Student: What is the target?

Tutor: It is uS5, a protein of the bacterial small ribosomal subunit. The site spans a helix and neighboring strands, with nonpolar side chains bordered by charged ones.

Student: The target sequence is MEKIIAVNRVSKTVKGGRHFGFSVLVCVGDQKGRVGIALGKAKAVPDAVRKGLEKAKKGLITVPMYKGTIPHPYLGKFGASSVMLRPAAPGTGVIAGGAVRAIFEALGVKDILSKRIGSNNPVNVAKATLDALKRLRGVAGVAKARGLTPAQVIYG

The starting 93-residue minibinder is DDDDDDDDDEDLNDERLYYILLIARTFISKYRDKLKDKGTPFGRAVNEIYRIALNVKNAIKAGTFTKEMEKEFAAAMEIFLYYRDKEEEEEEQ

Predicted structure:
């Protein structure tokens, strides 16, 4: 699954050779717990998308998931943006704004709560979301951190 | 900025059109309510993106690609991004 998160016009005046172009933030995922984002820049939009998708595929992360949701809450941060992620019960759906929703759709999470705090810049919001996703721990890791057995975390 | 790869069209006819369509679909979906708003510059810019997306879709089906389609999309994207940013500034006020 491939998604466009943001598109912006960019200009550079260094050496006078690269005056204008596009910056495209893309998201890729397998809808089975792997997701990546990347920024692609080029003079032409199709080239910016291609570069971004290639980089995002190389940077895929694996997100620990439990029955269609994440294992525990986490506050992700990037720049002036924060994104709080929380597990949700089956049937809740994906509660997310644009950039965050694109990432969750590519990731394949079924039920999750999210709240954006601070700047609504879509690049920073997307990076804050990935910051949280990278730091999630699987059921075994949560059990160890809290002094519980994996069964207690799962069935608790 | 240290990766200055090719930005020409020497490679990927259908793939380039697919990427154009991916971008266009994203904004048509986000601004669907503006398609009926032909009286404002932003509404006209969204409708121009929609028109180009239809042409790209037909070119994919027919296996045709023209440099003119890419030029049209680039021009429409610049106008669209200008009015999108202006619209967002007005909403913040």
């Amino acid at each position: 699954m491939e998604k466009i998160i943001a598109v912006n016009r960019v200009s550079k005046t260094v050496k006078g050779g690269r005056h204008f172009g596009f910056s495209v933030l893309v998201c890729v995922g397998d809808q089975k717990g792997r997701v990546g984002i990347a920024l692609g820049k080029a003079k032409a939009v199709p080239d910016a998308v291609r570069k971004g998708l290639e980089k995002a595929k190389k940077g895929l992360i694996t997100v620990p998931m439990y029955k269609g949701t994440i294992p525990h809450p986490y506050l992700g941060k990037f720049g002036a943006s924060s994104v709080m992620l929380r597990p949700a019960a089956p049937g809740t759906g994906v509660i997310a704004g644009g950039a965050v929703r694109a990432i969750f759709e590519a990731l394949g999470v079924k039920d999750i709560l999210s709240k954006r705090i601070g700047s609504n810049n879509p690049v920073n919001v997307a990076k804050a979301t990935l910051d949280a996703l990278k730091r999630l721990r699987g059921v075994a890791g949560v059990a160890k951190a809290r002094g519980l057995t994996p069964a207690q975390v799962i069935y608790g | 900025d240290d990766d200055d790869d090719d930005d020409d069209d020497e490679d990927l006819n259908d793939e380039r059109l697919y990427y154009i369509l991916l971008i266009a679909r994203t904004f048509i979906s986000k601004y669907r309510d503006k398609l009926k708003d032909k009286g404002t510059p932003f509404g006209r810019a969204v409708n121009e993106i929609y028109r180009i997306a239809l042409n790209v879709k037909n070119a994919i089906k027919a296996g045709t690609f023209t440099k003119e389609m890419e030029k049209e999309f680039a021009a429409a994207m610049e106008i669209f991004l200008y009015y999108r940013d202006k619209e967002e500034e007005e909403e913040e006020q």

How do they meet?

Tutor: The binder's first helix lies against the target's Ile4, Val45, Pro46 and Val49, while its third reaches the target's Val7, Asn8, Arg9 and Phe22. All structures and binding effects here are predictions, not experimental measurements. Each design mutates the best design so far and is compared with it.

Student: What does D3S+L81D do?

Tutor: It ranks worse, so the start stays. Binder Leu81 packs against the target's Val7, Arg9 and Phe22. Aspartate hydrogen-bonds to the Arg9 backbone but abandons Val7 and Phe22, probably a poor trade. Ser3, in a binder loop, gives up only a marginal contact.

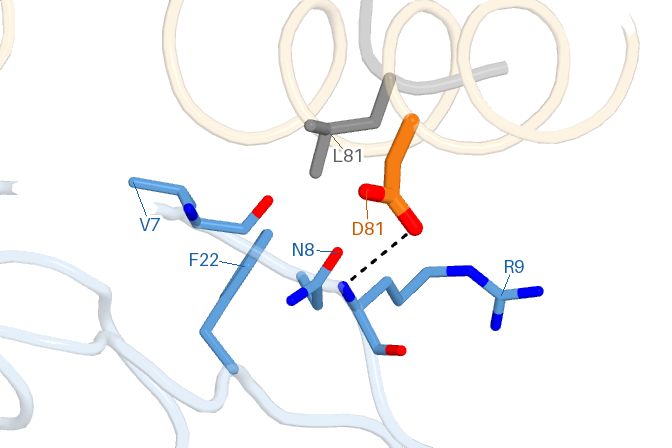
L81D near the target's Val7, Arg9 and Phe22, with the old side chain gray, the new one orange and target residues blue. Only one of the repeated predictions is pictured each time, with dashes for its possible hydrogen bonds; the text follows the consensus of the predictions, so the two can differ.

Student: And D5R+D6E+L22M+K30R?

Tutor: Predicted binding is stronger, and all four carry forward. In the first helix, Met22 keeps leucine's packing on the target's Ile4, and Arg30 adds a hydrogen bond to the target's Ile5 backbone. The loop mutations make no lasting contact. No single mutation can take the credit.

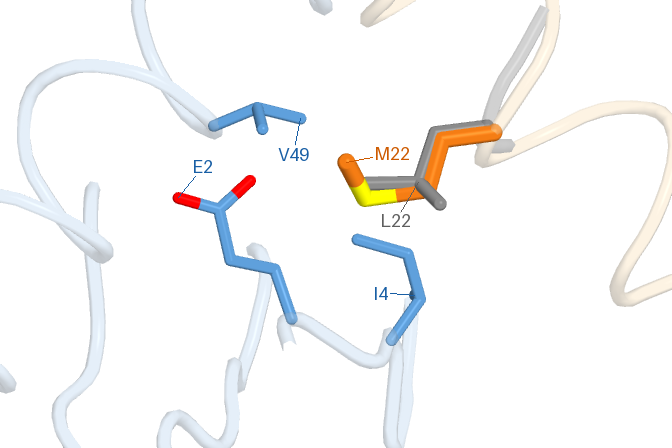
L22M beside the target's Glu2, Ile4 and Val49.

Student: What about M22Q+R84V?

Tutor: The calculation strongly disfavors it. Polar Gln22 only grazes the target's Ile4, and Val84, in the third helix, cannot make arginine's hydrogen bonds to the target's Val7 backbone and Asn8. The binder shifts, and either loss could be responsible.

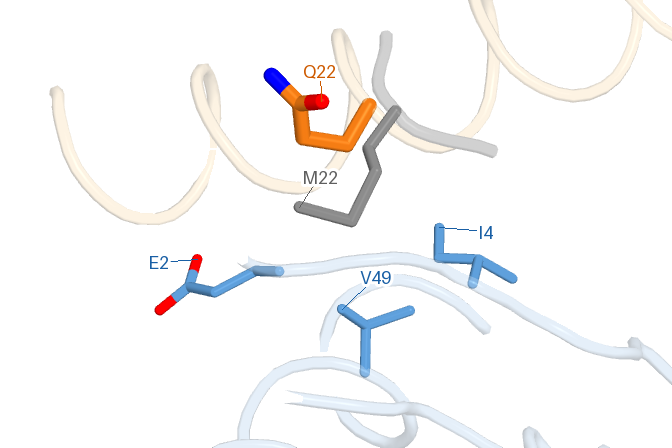
M22Q with the target's Glu2, Ile4 and Val49.

Student: How does Y19P+I20V+F73Y+E78D fare?

Tutor: It ranks far worse, and the model cannot place it reliably. Beforehand, binder Tyr19 and Ile20 cover the target's Pro46, Phe73 meets its Val45, and Glu78 pairs with its Arg9. Proline may disrupt the first helix, but that is only an inference.

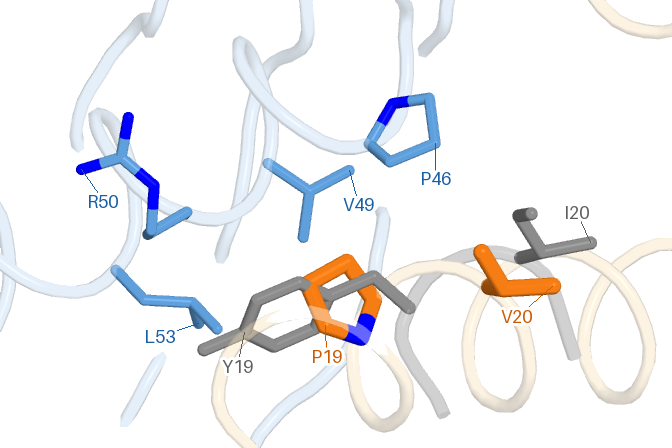
Y19P and I20V with the target's Pro46, Val49, Arg50 and Leu53.

Student: And R16H+L81F?

Tutor: Predicted binding is much weaker. His16, in the first helix, still touches the target's Pro46 but loses arginine's salt bridge to its Asp47. Phe81 keeps leucine's partners, the target's Val7 and Phe22, though its bulk might fit less well.

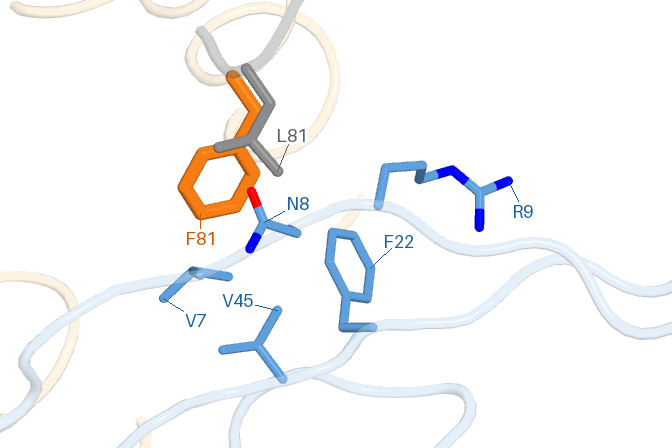
L81F among the target's Val7, Arg9, Phe22 and Val45.

Student: What happens with I23Y+E78D?

Tutor: It is less likely to bind, by the model. Binder Ile23 nestles among the target's Ile4, Val45 and Val49; tyrosine loses Val49, perhaps because its ring suits that space poorly. Asp78 preserves the salt bridge to the target's Arg9, which casts suspicion on Tyr23.

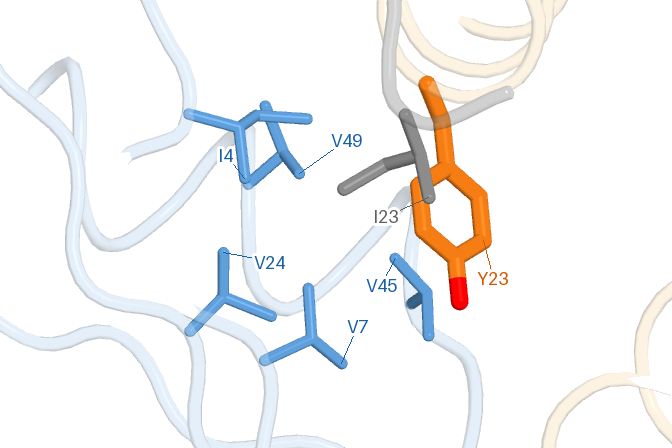
I23Y amid the target's Ile4, Val45 and Val49.

Student: And Y18R+M77I?

Tutor: The calculation favors it, making it the best design so far. In the third helix, Met77 only brushes the target's Val7, whereas Ile77 packs against its Phe22, plausibly a better nonpolar fit. Arg18 makes no steady contact, where tyrosine skims the target's Glu2. Their contributions are not separated.

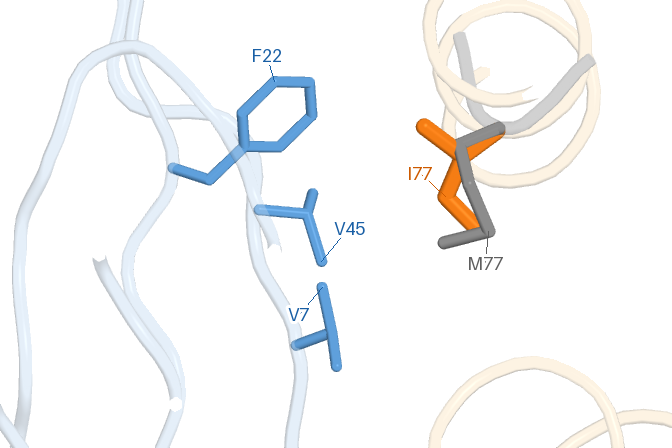
M77I near the target's Val7, Phe22 and Val45.

Student: What does R16Y+R84N do?

Tutor: Predicted binding is reduced. Tyr16 keeps the target's Pro46 but has no positive charge for its Asp47. Asn84 loses the hydrogen bonds to the target's Val7 and Asn8, suggesting that this position needs reach as well as polarity.

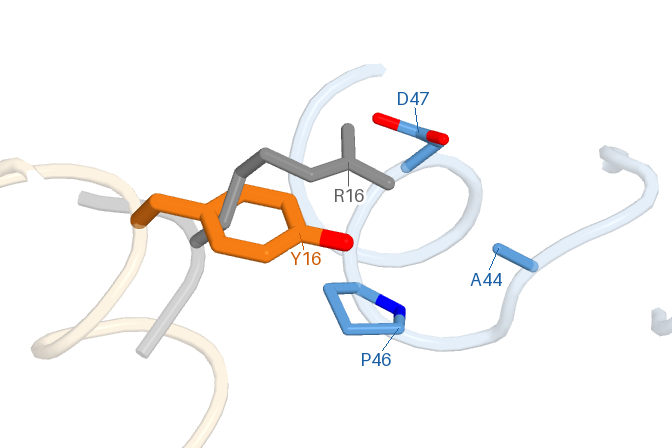
R16Y beside the target's Ala44, Pro46 and Asp47.

Student: How about D7G+E78G?

Tutor: It ranks about the same and is not kept. Binder position 7 makes no steady contact either way. Gly78 gives up glutamate's salt bridge to the target's Arg9 and packing on its Phe22, so those contacts appear dispensable.

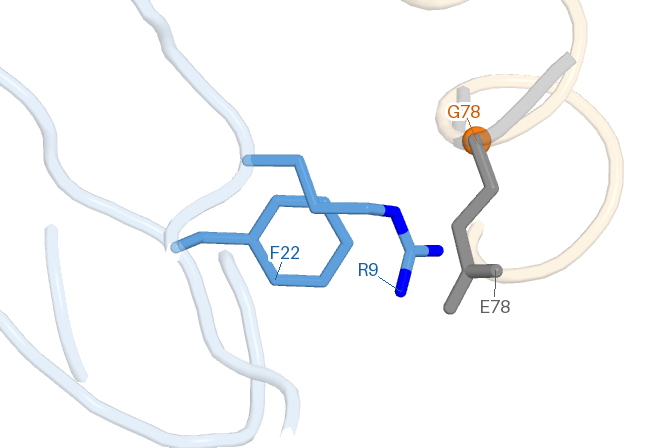
E78G with the target's Arg9 and Phe22.

Student: And R16E+E70M?

Tutor: This pair is disfavored by the calculation. Glu16 puts negative charge near the target's Asp47, replacing attraction with likely repulsion. Met70, in the third helix, gains packing on the target's Val45, but apparently not enough to compensate.

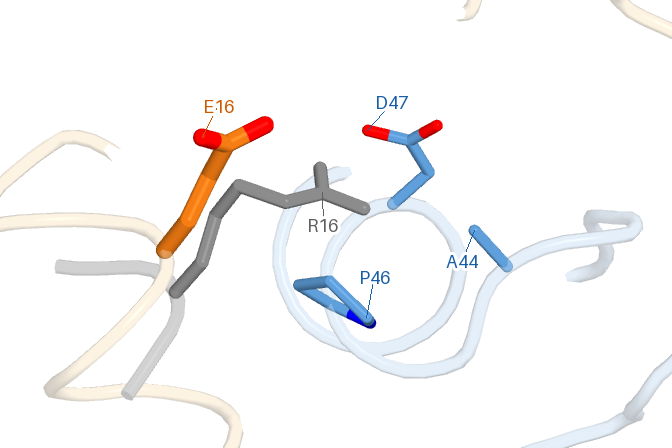
R16E next to the target's Ala44, Pro46 and Asp47.

Student: What about D7G+N13T?

Tutor: Predicted binding is essentially unchanged, and neither is retained. Both lie in the binder's opening loop, without steady target contact before or after.

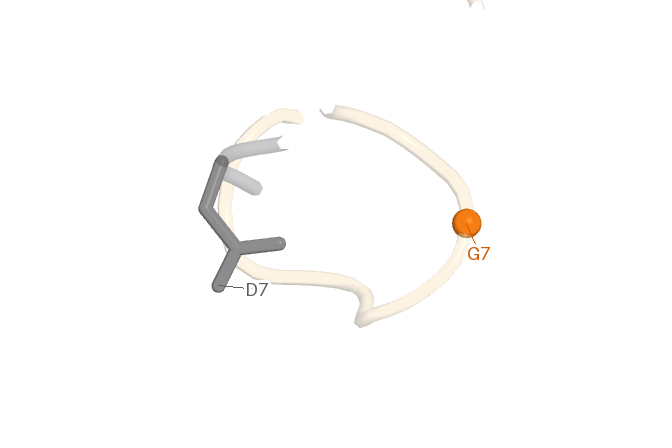
D7G, with the old binder laid onto the new pose and no target residue close enough to draw.

Student: And D2S+R30N?

Tutor: The ranking hardly moves, so the best design so far stays. Binder position 2 has no steady partner. Asn30 loses arginine's hydrogen bonds to the backbone of the target's Ile4 and Ile5. They seem to add little, which cautions against crediting Arg30 for the earlier gain.

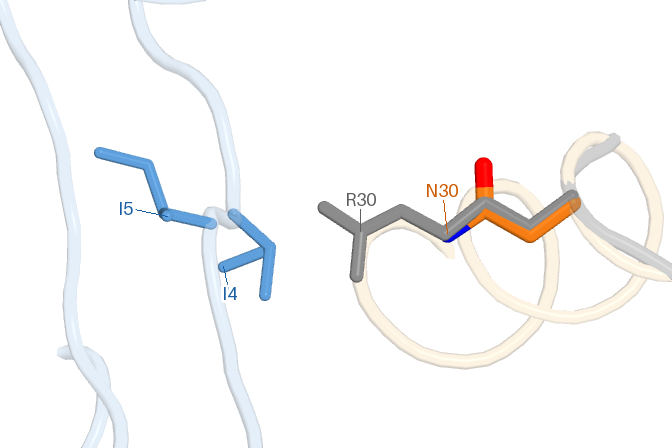
R30N beside the target's Ile4 and Ile5.

Student: How does Y19L+N55R fare?

Tutor: Predicted binding is improved, and both carry forward. Leu19 keeps tyrosine's packing on the target's Pro46, Val49 and Arg50 but releases its Leu53. Binder Arg18 now pairs with the target's Glu2, and Ile23 reaches Pro46, although Ile77 leaves the target's Phe22. The smaller leucine may let the helix settle better. Arg55, in the second helix, makes no steady contact, but an indirect effect is possible.

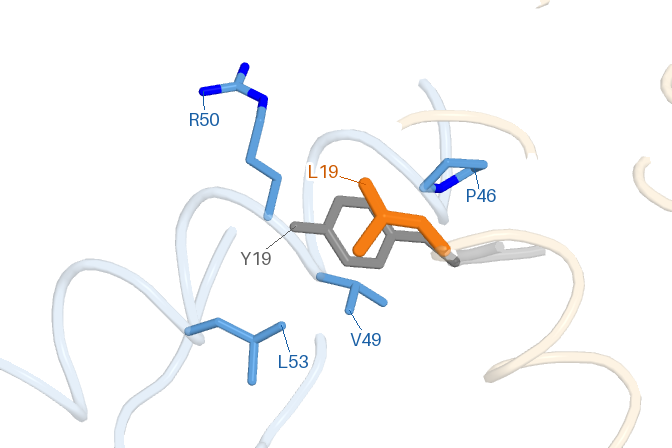
Y19L against the target's Pro46, Val49, Arg50 and Leu53.

Student: And L19V+I20K?

Tutor: It is far less likely to bind, by the model. Both positions keep their partners, but binder Arg16 loses the target's Pro46 and Asp47. Shorter Val19, or charged Lys20 against nonpolar Pro46, could be unsettling the helix.

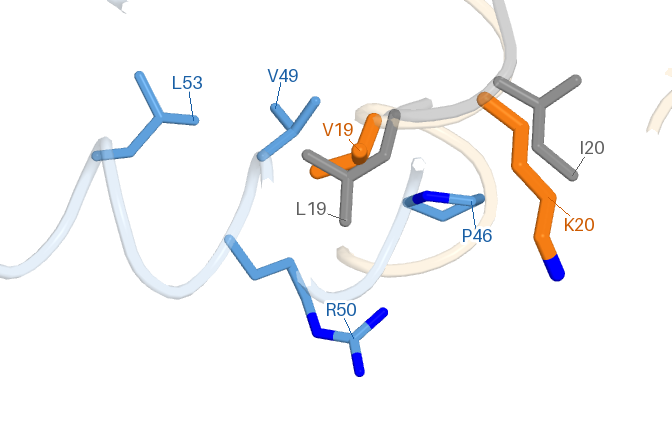
L19V and I20K with the target's Pro46, Val49, Arg50 and Leu53.

Student: What does E15I+M22E do?

Tutor: It ranks much worse. In the first helix, Ile15 gains packing on the target's Glu2 and Leu53, but Glu22 loses methionine's hold on its Ile4 and Leu53. The binder moves, breaking Arg16's salt bridge. As with glutamine, a polar side chain seems ill suited to position 22.

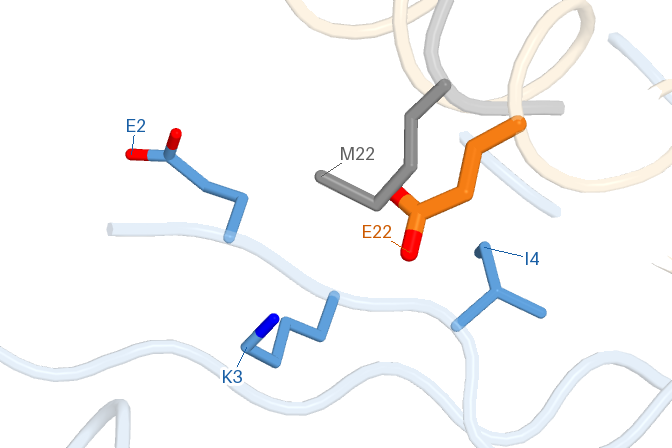
M22E near the target's Glu2, Lys3 and Ile4, with the old binder laid onto the new pose.

Student: And E15D+I20V?

Tutor: Predicted binding is far weaker. Asp15 loses only a faint contact with the target's Arg50, but Val20 comes away from its Pro46. The binder repositions, and Arg16 again loses its partners. Isoleucine's extra carbon may matter, though neither mutation is tested alone.

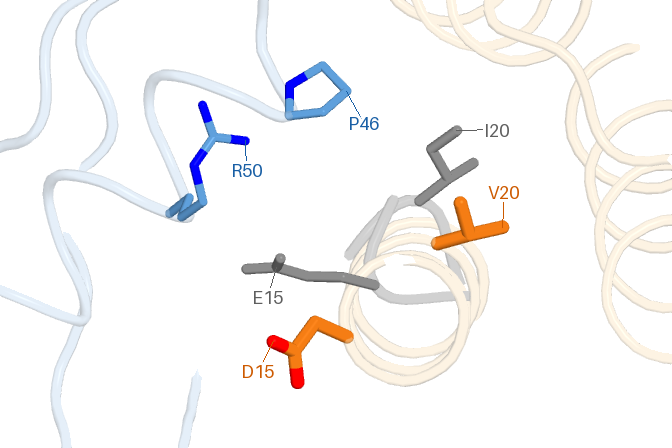
I20V and E15D with the target's Pro46 and Arg50.

Student: Which design is best overall?

Tutor: The one carrying D5R+D6E+Y18R+Y19L+L22M+K30R+N55R+M77I. It ranks far better than the start, and its interface is predicted with confidence.

Its sequence is DDDDREDDDEDLNDERLRLILMIARTFISRYRDKLKDKGTPFGRAVNEIYRIALRVKNAIKAGTFTKEMEKEFAAAIEIFLYYRDKEEEEEEQ

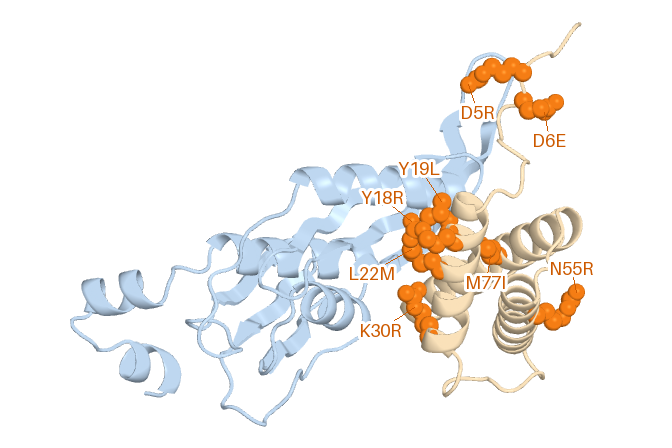
The final complex, with the target pale blue, the binder pale orange and side chains that differ from the start as orange spheres.

Student: So what does this target want from a binder?

Tutor: The predictions favor a nonpolar face on the first helix: Leu19 and Ile20 over the target's Pro46, Met22 on its Ile4 and Leu53, and Ile23 among its Ile4, Val45 and Val49. From the third helix, they favor Ile77, which ends up on the target's Val45, and Leu81 against its Val7 and Phe22.

Around that core, they favor long, positive side chains: binder Arg16 for the target's Asp47, and Arg84 for its Val7 backbone and Asn8. The binder's Arg30, Glu78 and the loop positions tried seem more forgiving.

Since mutations come in groups, the warnings are inferences: avoid polar or charged residues at binder positions 20, 22 and 81, aromatic rings at 23 and 81, proline at 19, valine at 19 or 20, and replacing the arginines at 16 and 84.